Mutating a minibinder against a bacterial thioesterase domain

The surface that concerns us lies on a bacterial thioesterase domain-containing protein. It consists of a β-strand whose backbone is available for hydrogen bonding, the loops around it, and a neighbouring stretch of helix. Our binder was a miniprotein of 88 residues.

The target sequence: MKYHETPLQVRFFEVDSYGVVWHGHYIGWFEVGRNDLTERFHLGPLQLKEKSLLAPVVELTCEYKLPAAFGDFLLIRTTMERTEVAKLIFHYRVLSQGNGKVLATGSTTHVLTDLKGNLLYRVPPEVFEKIEEMRKYLEV

The starting binder: MEEELSANDLSIKITTDSGEDGVTLRIKLTYLDDDGARRTKRITFKLRSEAEAQRIIDVAESIVERWDSLSDEEKEFIKRNFFFLLSL

Predicted complex (target, then binder):
Amino acid sequence: MKYHETPLQVRFFEVDSYGVVWHGHYIGWFEVGRNDLTERFHLGPLQLKEKSLLAPVVELTCEYKLPAAFGDFLLIRTTMERTEVAKLIFHYRVLSQGNGKVLATGSTTHVLTDLKGNLLYRVPPEVFEKIEEMRKYLEV
Amino acid sequence: MEEELSANDLSIKITTDSGEDGVTLRIKLTYLDDDGARRTKRITFKLRSEAEAQRIIDVAESIVERWDSLSDEEKEFIKRNFFFLLSL
């Protein structure tokens, strides 16, 4: 299994007065990693919107293991799991580059909808092909 | 422990399970979309402490307390960004 890796650095405004990252910022980091991956395959939020599609998050899980601190260099590892046609599930690991430890893990579940939020019966062929390209890239 | 917070066209159900290894906080948001259909979003936090869980619960409570006084634009912003707002 392969993953997509996105580097980032903890910024000043992401930490509390003790220099520890507030746990909610990990959710934003999941989004950074997911967008970095999906945009590569023309499946990012704006790219889908141009096709009159949305992919809202309907479930999210985040497990906090270790804190991150201001200035830390992080790696976000993003992969996906094969699911039913109009549903995408992404998995995330946030690692410290300095010591290789896992700071947080999580997942997001997305459904493909039209612009009004109605679930699609079938994924458009073009979008299906891009999803399959992304799956092959991730070896899943 | 289970808690339900509600305002006009908004409901937030919160379940907190505390254990030796940390706290699991489950939040279910239910709201009406522009067409009047009920929509649901779910988030699960696996946290290291009850203090972390309480901070997230406090944000959810603040949203519900203010909800009926918010403009439609402010409500749409919260619905769209709910998970992010819980993270602040």

At the outset, the binder's fourth strand paired with target V58, L60, C62 and Y64, while its helices reached W22, H23, G24, V57 and L60. All structures and effects described here were computed, so they are plausible predictions that no measurement has verified. Each trial mutated the best design so far, which we will call the reference.

1. We begin with binder mutations D9→G, R55→K and S87→A. D9 had no lasting contact, R55 rested on target W22, and S87 hydrogen-bonded to W22 and touched G24. The predicted outcome for binding was essentially no change, and the reference stayed. The variant could not be placed reliably, so contacts offered no explanation.

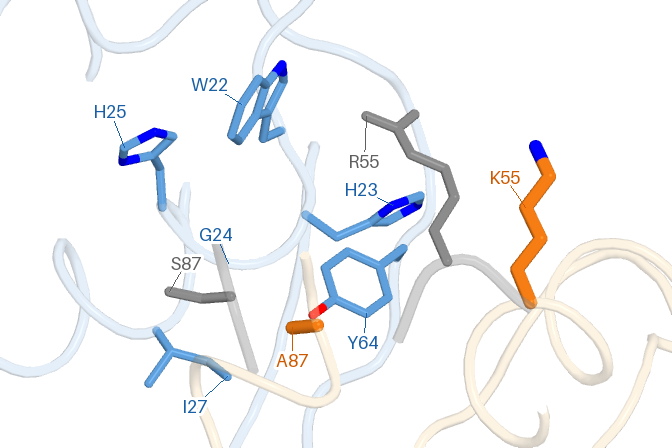
S87→A and R55→K near target W22, H23 and G24, with old side chains gray, new ones orange and target residues blue. Dashes in these pictures mark polar contacts in a single prediction; the text counts only contacts that most of the models share.

2. Next came F45→W, L47→K and R48→F. Strand residues F45 and L47 lay against target Y64, and loop residue R48 grazed Y64 through P67. For these mutations, binding was expected to fall, and they were dropped. The binding geometry was uncertain, but extra bulk or a new charge beside Y64 may have been unwelcome.

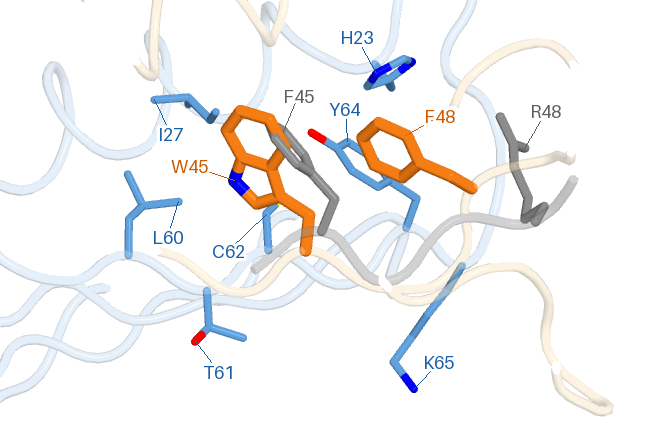
F45→W and R48→F, overlaid on the reference pose, near target C62, Y64 and K65.

3. I43→L changed a strand residue touching target L60, and S87→N changed the second helix's contact with W22 and G24. Upon these mutations, the complex was predicted to form less readily, so the reference stood. No dependable structure emerged to suggest which was responsible.

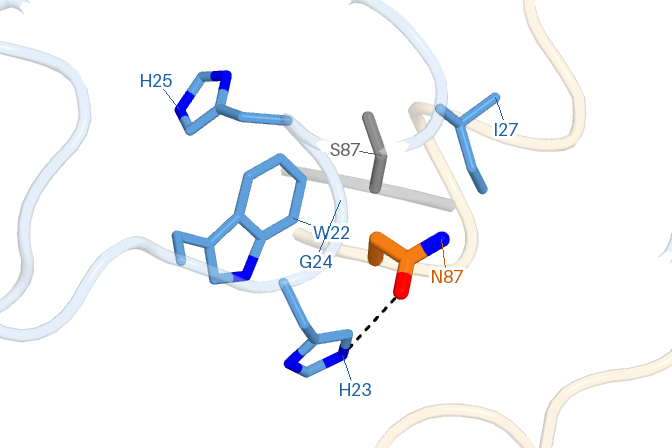
S87→N beside target W22, G24 and I27.

4. E76→L and R80→L replaced two charged residues of the second helix, neither in steady contact with the target. Predicted engagement of the target intensified, and this variant became the reference. The leucines made no steady contact either, leaving the gain unexplained by the interface.

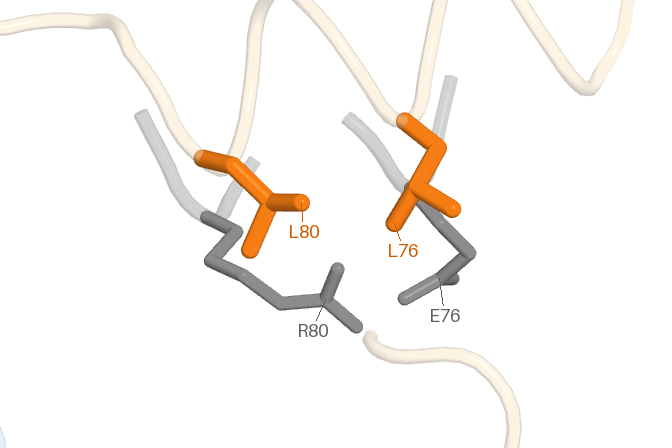
E76→L and R80→L, with no target residue near enough to show.

5. K46→E came with R48→S and I56→Q. K46 made backbone hydrogen bonds to target C62 and Y64 and leaned on E63, while R48 skimmed Y64 through L66 and I56 brushed H23. In this variant, the modelled interaction was greatly weakened, and it was discarded. Without a reliable pose, we can only suspect repulsion between the new glutamate and target E63.

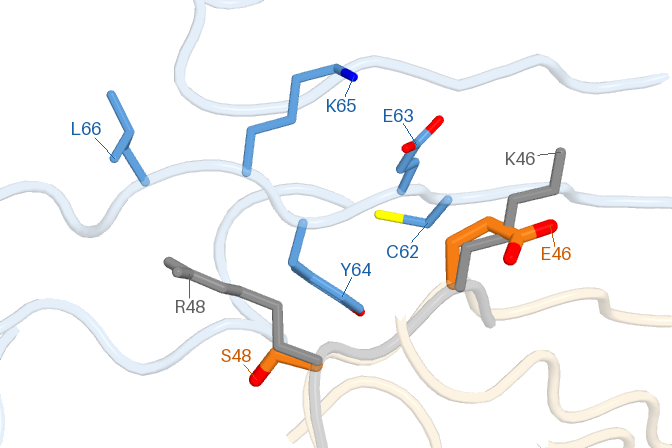
K46→E and R48→S, overlaid on the reference pose, along target C62 through L66.

6. K46→E, beside target E63, was then paired with L88→V, at a terminal residue that only grazed W22. The predicted outcome was a steep decline in binding, and neither was kept. The pose was again unresolved, but two large losses sharing K46→E supported charge repulsion without isolating it.

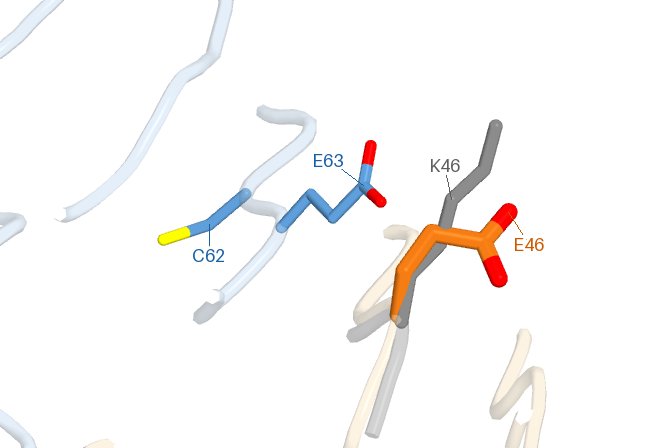
K46→E opposite target C62 and E63.

7. K41→E and L88→Y altered two light contacts, K41 with target V57 and V58, and L88 with W22. The model expected binding to fall sharply, and the reference remained. No trustworthy arrangement was found, and such faint original contacts did not explain so large a loss.

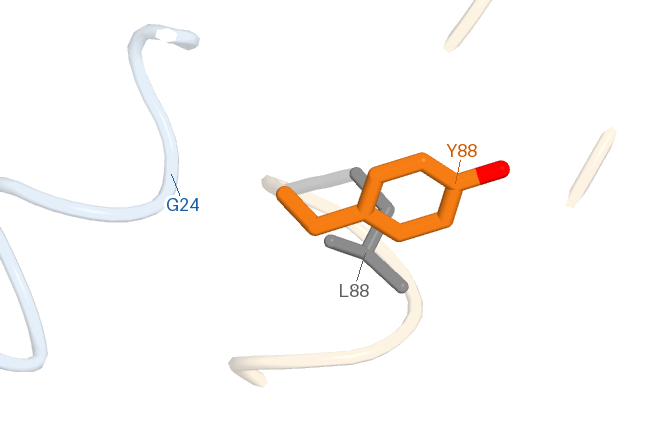
L88→Y, overlaid on the reference pose, near target G24.

8. T40→V accompanied S87→N. T40 brushed target V58, and S87 sat against G24, sharing a backbone hydrogen bond. The computed complex formed about as readily, so neither mutation was adopted. V40 still brushed V58, while N87 met target I27 and hydrogen-bonded to Y64, perhaps an even exchange of contacts.

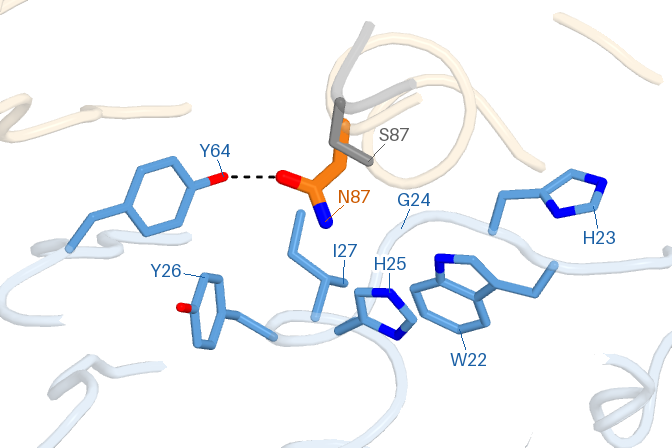
S87→N among target G24, I27 and Y64.

9. I43→T and L47→M changed strand residues lying on target L60 and Y64, respectively. Predicted engagement waned markedly, and the pair was set aside. The variant's placement was uncertain, though a small polar threonine would plausibly cover L60 poorly. The methionine may also have contributed.

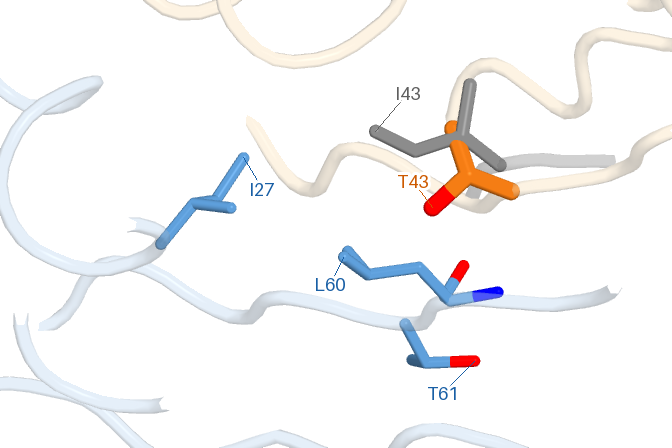
I43→T, overlaid on the reference pose, near target I27, L60 and T61.

10. K46→R kept the positive charge beside target E63, while R55→L shortened the side chain resting on W22. The modelled interaction was weakened, and the reference was retained. No clear pose resulted. Arginine can stack on tryptophan, so losing it at binder position 55 was one possible cause.

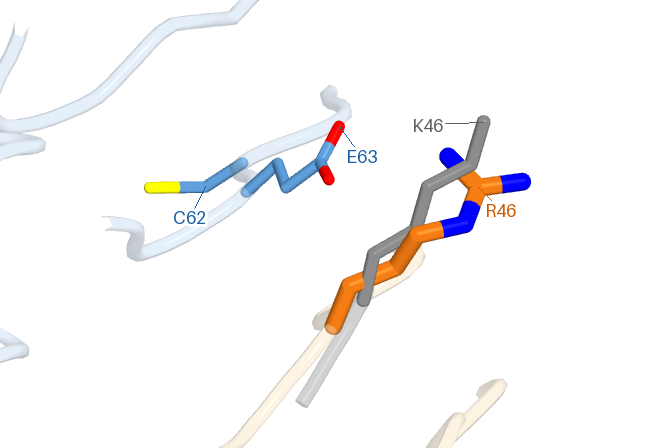
K46→R next to target C62 and E63.

11. Now consider F45→L with R48→F. F45 touched target I27 and Y64, whereas R48 only skirted Y64 through L66. The predicted outcome was a large improvement in binding, giving a new reference. L45 fitted against C62 and Y64, and F48 lay along Y64 through P67. Binder K46 gained a salt bridge to E63 and K41 a contact with V58, while T44 left T61. The new ring probably covered the target loop better than arginine had. Since trial 2 also contained R48→F, its companions evidently mattered.

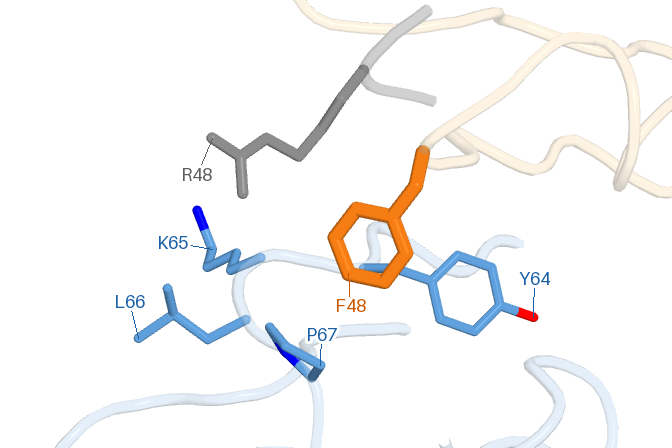
R48→F beside target Y64, K65, L66 and P67.

12. E52→D, D58→A and F83→I all lay in the helices. E52 grazed target H23, D58 had no steady partner, and F83 covered V57 through L60. The complex was predicted to form more readily, and all three were carried forward. D52 settled against H23, A58 stayed out of contact and I83 kept the same partners, although binder I43 lost L60. A closer fit at H23 may have helped, but no mutation was tested alone.

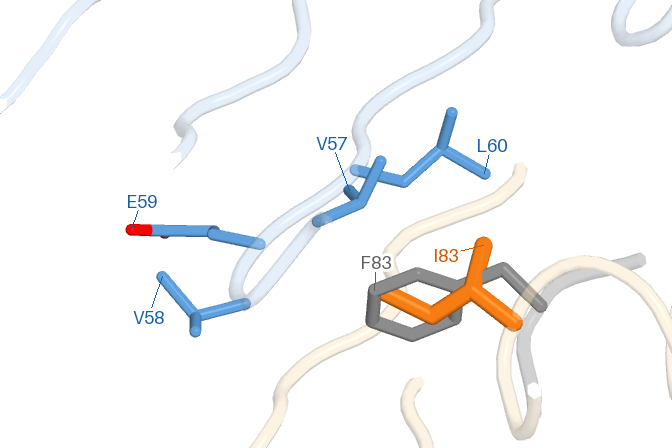
F83→I against target V57 through L60.

13. L45→F and F48→M revisited the binder residues flanking target Y64, where L45 also touched C62, and F48 reached K65 and L66. Computed engagement waned, so L45 and F48 stayed. F45 contacted I27, L60 and Y64, and binder I43 and T44 regained L60 and T61, but M48 reached only Y64. Reduced coverage of the loop may have outweighed those gains.

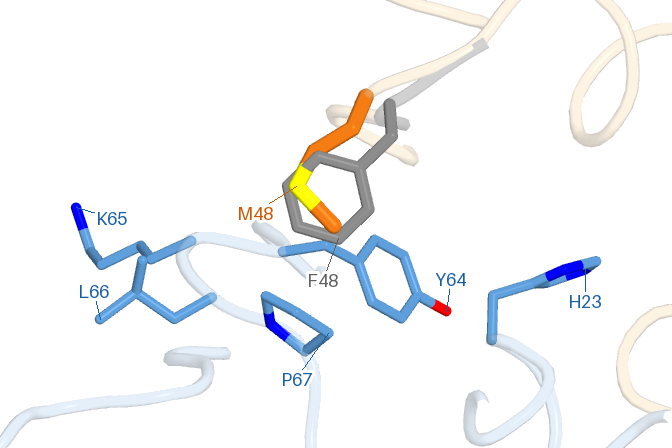
F48→M near target H23 and Y64 through P67.

14. N8→K, in a loop, and T16→V, in the second strand, changed residues without lasting target contacts. The predicted interaction was preserved, and the reference did not change. Neither replacement engaged the target, which probably explains the indifference.

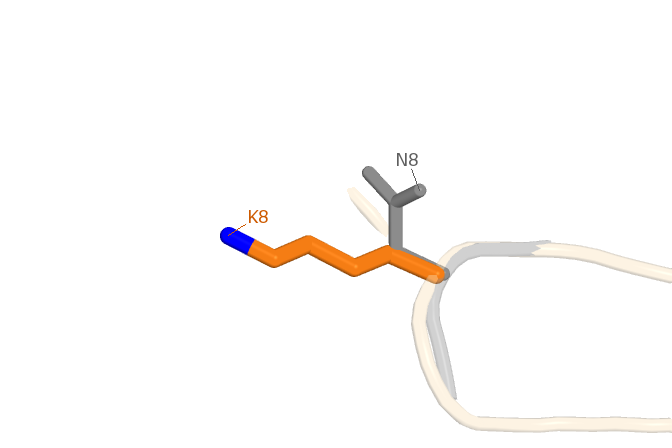
N8→K, with no target residue within drawing range.

15. S18→E, D35→N and K41→V came together. S18 had no steady contact, D35 brushed target N118, and K41 touched V58 and hydrogen-bonded to the V57 backbone. The predicted outcome was improved binding, and this became the reference. E18 and N35 behaved like their predecessors, and V41 kept only V58. Binder I43 regained L60, L80 shifted from L54 to G117, and D34 and I83 lost K116 and V58, respectively. Valine favors strands and may have steadied the pairing, though its share of the gain was unknown.

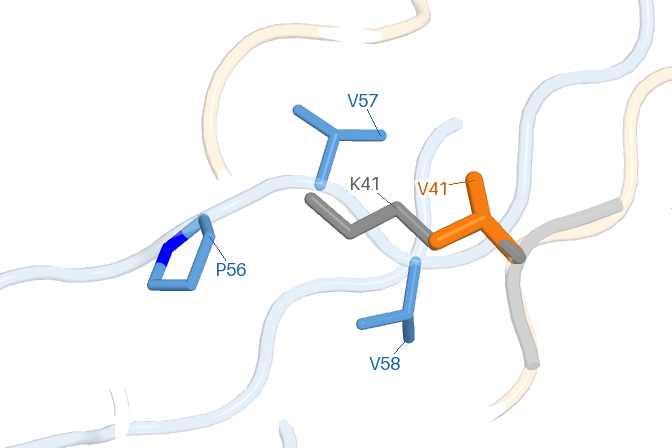
K41→V beside target P56, V57 and V58.

16. I43→L, I56→T and I78→V replaced three isoleucines, the first on target L60, the second on H23 and the third without a steady partner. The model expected binding to rise, and the reference took all three. L43 kept L60 and V78 remained uninvolved, while T56 hydrogen-bonded to H23, a plausible source of the gain. I43→L had also appeared in trial 3, so that decline did not rule out leucine in another setting.

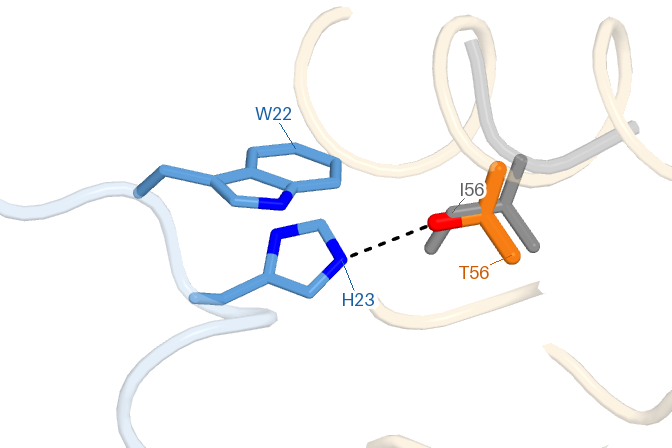
I56→T near target W22 and H23.

17. R39→Y, L47→Y and F48→Y introduced three tyrosines. R39 hydrogen-bonded to the backbone of target G117 and touched L119, L47 spanned H23 and Y64, and F48 covered Y64 through L66. The complex was predicted to form far less readily, and the variant was rejected. Binder Y39 kept only L119, Y47 met E63 and Y64, and Y48 left the loop for H23. The T56 bond to H23 and the L80 contact with G117 also vanished. Bulkier or more polar groups around Y64 may have disrupted the fit.

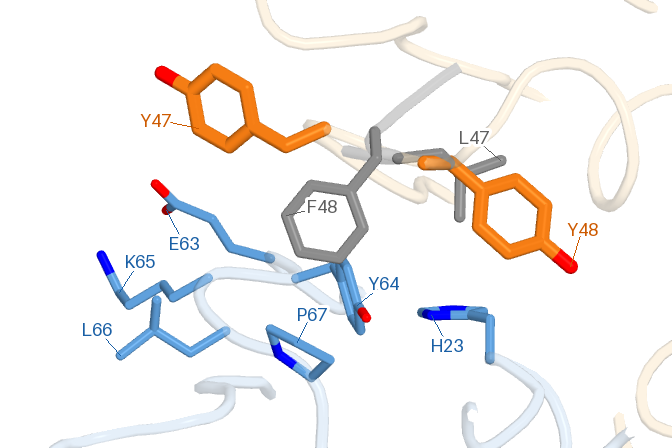
F48→Y and L47→Y among target H23 and E63 through P67.

The best design overall was thus that of trial 16, with a confidently modelled interface and far better predicted binding than the start. It carried S18→E, D35→N, K41→V, I43→L, F45→L, R48→F, E52→D, I56→T, D58→A, E76→L, I78→V, R80→L and F83→I.

The final binder: MEEELSANDLSIKITTDEGEDGVTLRIKLTYLDDNGARRTVRLTLKLFSEADAQRTIAVAESIVERWDSLSDEEKLFVKLNFIFLLSL

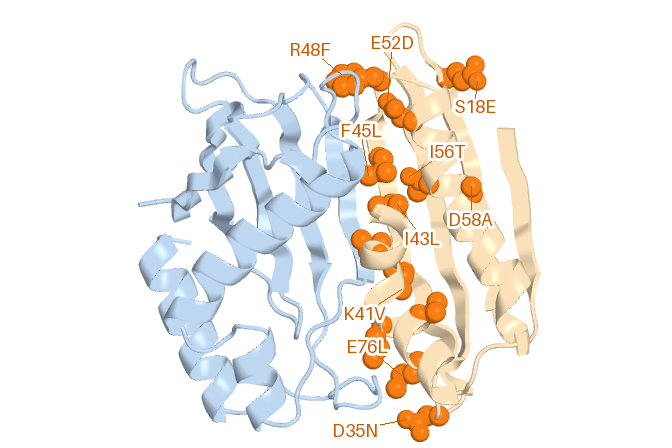
The final complex, with the target pale blue, the binder pale orange and side chains differing from the start as orange spheres.

So what did this target want? The predictions favored a strand paired, through binder positions 42, 44 and 46, with the backbone of target V58 through Y64. Along it they favored aliphatic side chains: valine at 41 against V58, leucine or isoleucine at 43 against L60, and leucines at 45 and 47 around Y64. Lysine at 46 complemented E63, phenylalanine at 48 covered the following loop, and arginine at 39 reached the G117 backbone.

In the binder's helices, the favored design placed arginine at 55 on target W22, a small hydrogen-bonding residue at 56 by H23, serine at 87 by G24, and hydrophobic residues at 76, 80 and 83. The predictions disfavored variants with glutamate at 41 or 46, threonine at 43, tryptophan at 45 with lysine at 47, or tyrosines at 39, 47 and 48. Because mutations always came in groups, each single-position preference remains an inference.